Student: What surface of the target does this binder cover?

Tutor: A patch of loops, with neighboring strand and helix residues, on an mRNA interferase from Deinococcus. Every structure and outcome here is computed, and none is confirmed by experiment.

Student: The target sequence is: MAVGLIRRGDIFLTHFGPARAGEPDFKRPAVVITNNVANAKADAVTVIPLTSNLETLYDFQLLLPTERTGLNLDSKAQTELISCIAISRIGKHLGQVPADLMAELDARIRLHLAL

The starting nanobody, numbered sequentially rather than by an antibody scheme, is: EVQLVESGGGLVQPGGSLRLSCAASGRTFSIPLMAWYRQAPGKGRELVAGISRLGFPFYADSVKGRFTISRDNAKNTLYLQMNSLRPEDTAVYYCAASDESDYDYSRGDERGYRYWGQGTLVTVSS

Here is the predicted structure of the unmutated complex.
């Protein structure tokens, strides 16, 4: 991945700490869903966090297998936890969601947001 | 805690086949990712193949089409079928396993595998 580029579909380790002190900081993989025009200019991106807890997969979520993404664990995209994240919270690149799965994720986003 | 034991290594001629096995024991609830790594003398350890708990395999480019990884979750056993072996496949082959907490690594990163076996030697030589 080119240095300094954040592209739609990239999966980064992302710090989901509180905006204020007092809550545990944690990190999770997250997929960038902000369009690439915005990604080139913004100091924040919109992401969907991932979890490896596959106990339940709701119809607005998407399975992201290691073999398709490069992640270390089979994961699901938690569309319901869509978040705006400052660029400074973006850590190491872990993988990428391929175009066909991004199209499926788009459908899950539209479903969950009633668009 | 997981313990991994490899078997099936040996001496084989170029073009031959071997099947490696890795038995996992201990606390082995559905290991999220299992992989084979190999290390040739004087070289770094490299990923050969991996397979997730859901059965999705991936391979290094150098072995695609020749090696097949599989796992039996009921027996907690990982396999590597190695066909069309070449002298450059000569290495110690290691079984590796991740843990549920190892989510912050890419699948090719050795640091994402918490448990490692002792290795089994494969020698491909005429």

Binder Phe56, in CDR2, rests against target Pro65 and Glu67. What would you expect Phe56 to Arg to do to binding?

Tutor: Probably strengthen it. Arginine keeps both contacts and adds a salt bridge to Glu67, so complementary charge likely helps. This becomes the running best.

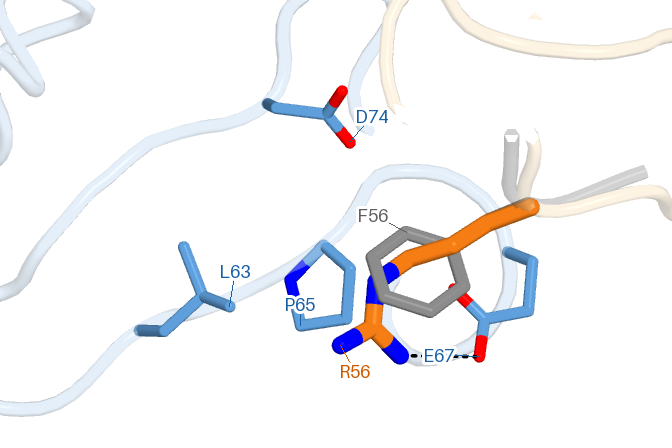
Phe56 to Arg near target Pro65 and Glu67, with the old side chain gray, the new one orange and target residues blue. Throughout, dashed lines are the polar contacts of just the one model drawn; the discussion ignores those that don't recur across predictions.

Student: Binder Tyr103, in CDR3, touches target Pro29 and Leu73 and hydrogen-bonds to the target's Ser52 backbone. Would Tyr103 to Pro be expected to compromise the hold?

Tutor: Yes, likely severely. The mutant has no reliable placement. Proline presumably cannot replace the ring's packing or the hydroxyl's bond.

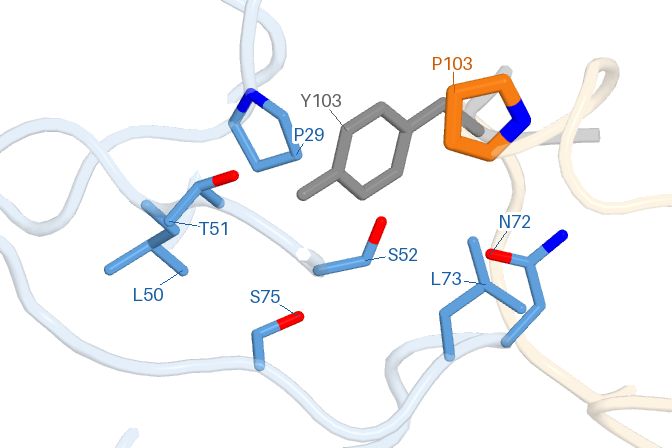
Tyr103 to Pro near target Pro29, Ser52 and Leu73.

Student: Binder Pro32, in CDR1, lies against target Leu73. With Pro32 to Ala, would modelled binding suffer?

Tutor: Yes, it is predicted to suffer. The new contacts are uncertain, but proline's rigid ring may help shape this loop.

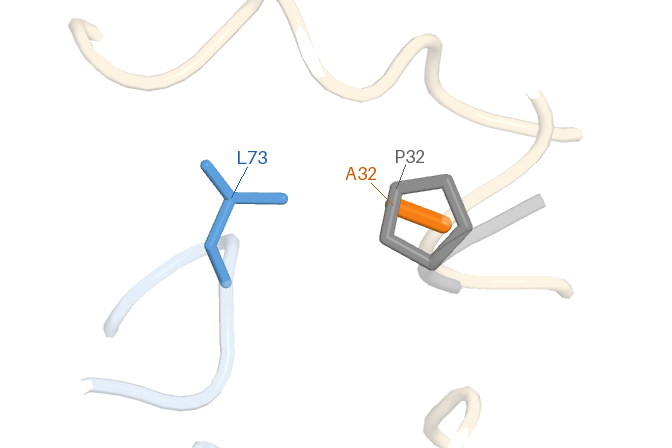
Pro32 to Ala beside target Leu73.

Student: Binder Arg107, in CDR3, hydrogen-bonds to the backbone of target Thr66, Glu67 and Gly70. Relative to the running best, would Arg107 to Asn raise or lower predicted binding?

Tutor: Lower it sharply, most likely. No dependable arrangement emerges; asparagine may be too short to reach that stretch of backbone.

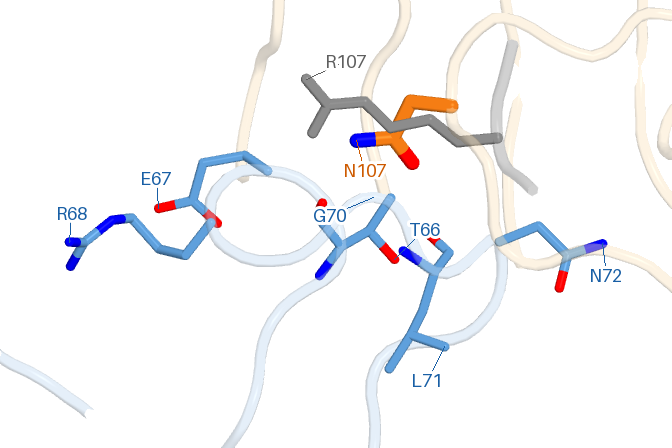
Arg107 to Asn, overlaid on the earlier design's pose, near target Thr66, Glu67 and Gly70.

Student: Binder Leu54, in CDR2, leans on target Asp74. What's the verdict on Leu54 to Phe?

Tutor: Unfavorable: much weaker predicted binding, with the binder's position unresolved. The aromatic ring may fit poorly here.

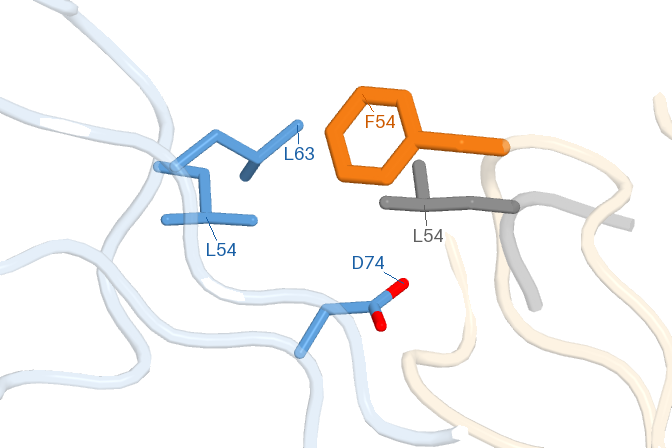
Binder Leu54 to Phe near target Leu54, Leu63 and Asp74.

Student: Consider binder Leu54 to Gly, at that same Asp74 contact. Is it expected to raise, lower or preserve binding?

Tutor: It lowers predicted binding greatly, again without a trustworthy placement. Since both enlarging and removing the side chain hurt, leucine's size and shape probably matter.

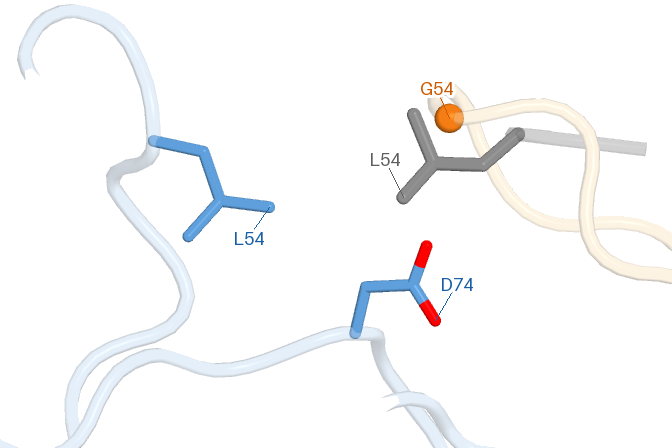
Binder Leu54 to Gly near target Leu54 and Asp74.

Student: Binder Glu100, in CDR3, only grazes target Leu73. What would you expect from Glu100 to Ile?

Tutor: Weaker predicted binding. The complex becomes uncertain, and so faint an original contact does not explain why.

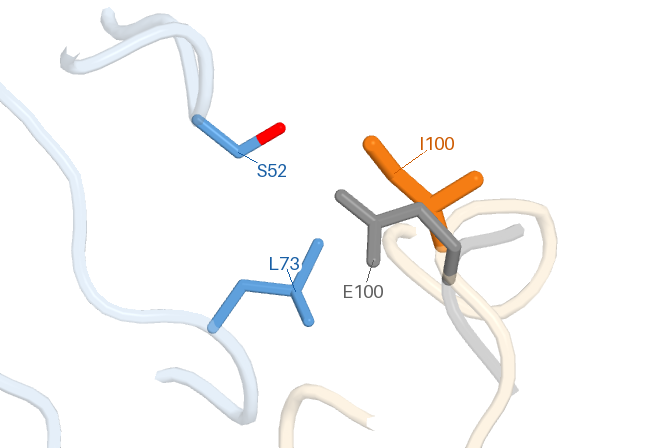
Glu100 to Ile near target Ser52 and Leu73.

Student: Binder Leu33, in CDR1, sits against target Thr66 and Asn72. Would Leu33 to Asn compromise the modelled hold?

Tutor: Yes, likely by a lot. No clear binding mode appears. A polar amide may be a poor substitute for leucine's hydrophobic bulk.

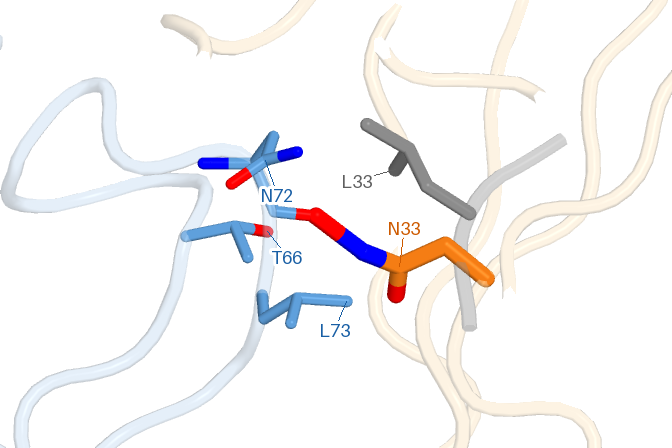
Leu33 to Asn near target Thr66, Asn72 and Leu73.

Student: Binder Ser106, in CDR3, hydrogen-bonds to the backbone of target Leu94. With Ser106 to Asn, would binding be expected to suffer?

Tutor: Yes, heavily, in the prediction. Its contacts cannot be read reliably, though the larger side chain may crowd the site.

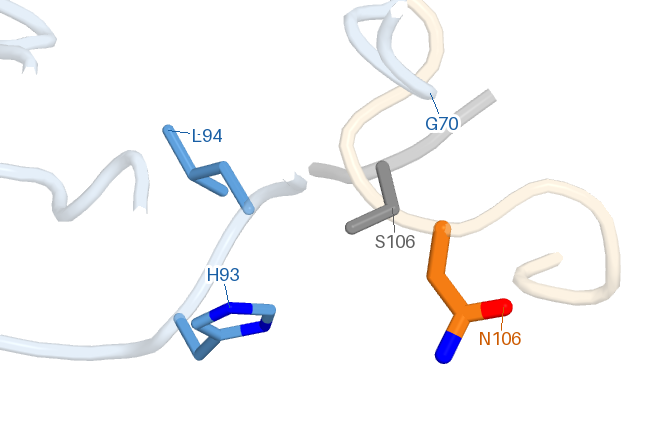
Ser106 to Asn, overlaid on the earlier design's pose, near target Gly70, His93 and Leu94.

Student: Would Ser106 to Gly, replacing that same partner of Leu94, raise or lower predicted binding?

Tutor: Raise it, most likely. Glycine loses the bond and just brushes target Gly70 and Asn72, while binder Tyr103 gains contact with target Leu71. Smallness or flexibility seems to matter more than the bond. The running best now carries Arg56 and Gly106.

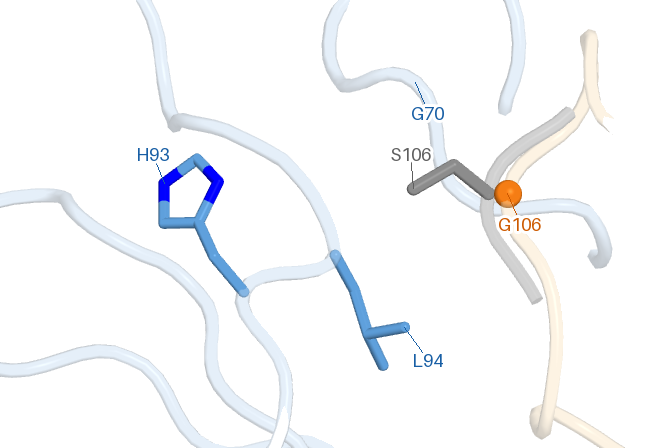
Ser106 to Gly near target Gly70, His93 and Leu94.

Student: Binder Asp102, in CDR3, hydrogen-bonds through its backbone to target Asn72. What's the verdict on Asp102 to Gly?

Tutor: Favorable: stronger predicted binding, so Gly102 joins the running best. The backbone bond survives, binder Phe29 reaches target Glu55, and binder Ser30 engages target Ser52 and Asn53. Meanwhile, binder Leu33 leaves Asn72, and Arg56 loses its salt bridge and its contact with target Pro65. A more flexible loop may let the binder settle differently.

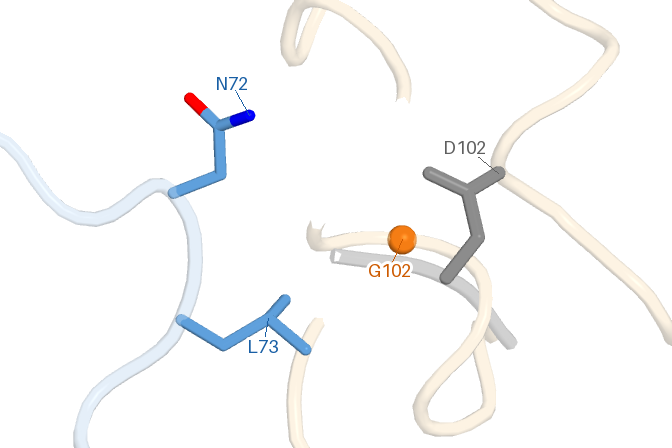
Asp102 to Gly near target Asn72 and Leu73.

Student: Binder Leu33 now touches target Leu73. Consider Leu33 to Thr. Is it expected to raise, lower or preserve binding?

Tutor: It lowers predicted binding steeply, leaving the placement in doubt. Like asparagine, threonine is smaller and more polar, suggesting that leucine's hydrophobic reach matters.

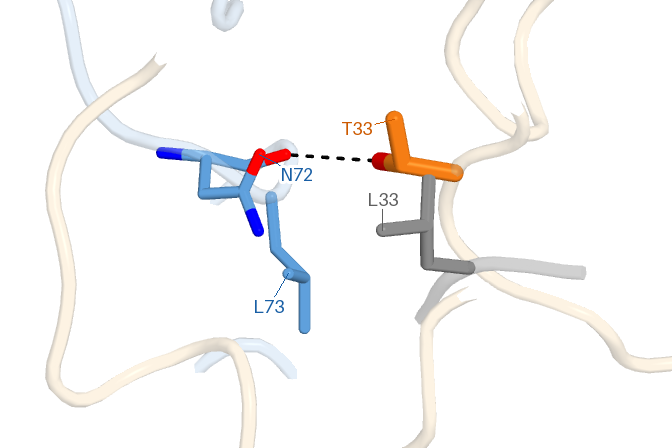
Leu33 to Thr near target Asn72 and Leu73.

Student: Binder Ser30, in CDR1, hydrogen-bonds to the backbone of target Ser52 and Leu54 and touches target Asn53. What would Ser30 to Tyr do to predicted binding?

Tutor: Probably weaken it. Tyrosine keeps the Asn53 contact but loses the bonds, presumably because its hydroxyl lies too far out.

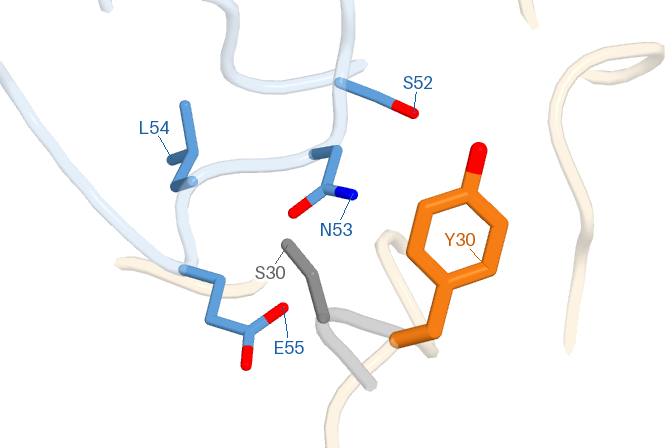
Ser30 to Tyr near target Ser52, Asn53 and Leu54.

Student: Binder Pro32 now meets target Ser52 as well as Leu73. Would Pro32 to Ala be expected to compromise the hold in this setting?

Tutor: Unlikely; the hold probably stays about the same, and the running best keeps proline. Alanine retains only Leu73, and binder Ser30 loses its contacts, so the contacts do not explain the tolerance. The earlier loss from this change suggests its effect depends on the surrounding design.

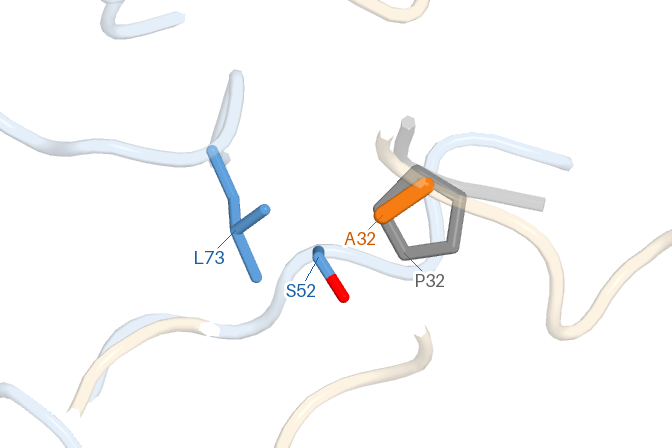
Pro32 to Ala near target Ser52 and Leu73.

Student: Binder Leu54 now nestles among target Leu54, Leu63, Pro65 and Asp74, with its backbone bonded to Asp74. With Leu54 to Ala, would binding be expected to suffer?

Tutor: Yes, predicted binding suffers badly. Alanine scarcely reaches Asp74, and binder Ser30 and Arg53 lose hydrogen bonds. Arg56 regains its salt bridge, apparently too little to offset emptying this largely hydrophobic patch.

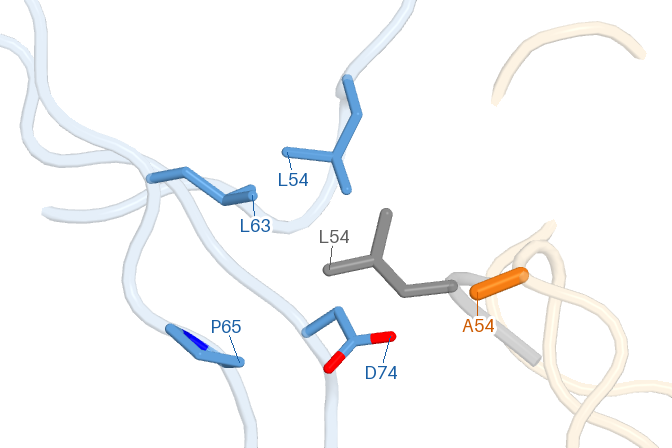
Binder Leu54 to Ala near target Leu54, Leu63, Pro65 and Asp74.

Student: Binder Tyr103 now contacts target Pro29, Leu71 and Leu73, with hydrogen bonds to target Ser52, Asn72 and Ser75. Would Tyr103 to His raise or lower predicted binding?

Tutor: Lower it greatly, most likely. The mutant cannot be placed with confidence. Histidine is aromatic too, but probably lacks the size to combine that packing and bonding.

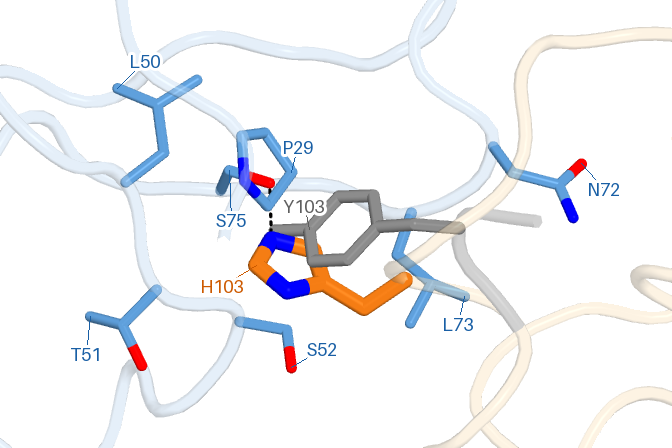
Tyr103 to His near target Pro29, Ser52, Leu73 and Ser75.

Student: Which design comes out best overall?

Tutor: The one combining Phe56 to Arg, Ser106 to Gly and Asp102 to Gly. Its predicted binding is far better than the start's, with moderate confidence in the interface.

Its sequence is: EVQLVESGGGLVQPGGSLRLSCAASGRTFSIPLMAWYRQAPGKGRELVAGISRLGRPFYADSVKGRFTISRDNAKNTLYLQMNSLRPEDTAVYYCAASDESGYDYGRGDERGYRYWGQGTLVTVSS

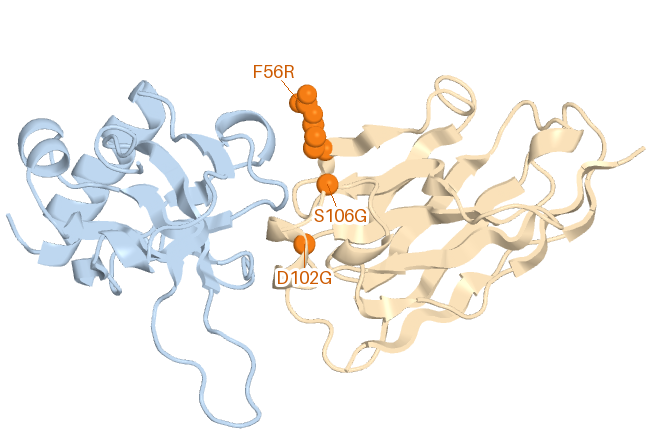
The whole final complex, with the target pale blue, the binder pale orange and side chains that differ from the start as orange spheres.

Student: So what does this target want from a binder?

Tutor: The predictions favor tyrosine at binder position 103 for packing and hydrogen bonding, leucine at 54 to fill the patch beside target Asp74, and leucine at 33 against target Leu73. They also favor a small hydrogen-bonding serine at 30, glycines at 102 and 106, and arginine at 56 near target Glu67, although its salt bridge does not persist.

On evidence from before the glycines, they favor keeping binder Arg107 and Glu100, while Pro32 matters in one setting and little in another. They disfavor resizing binder Leu54, making Leu33 smaller and polar, replacing Tyr103 with proline or histidine, and adding bulk at 30 or 106.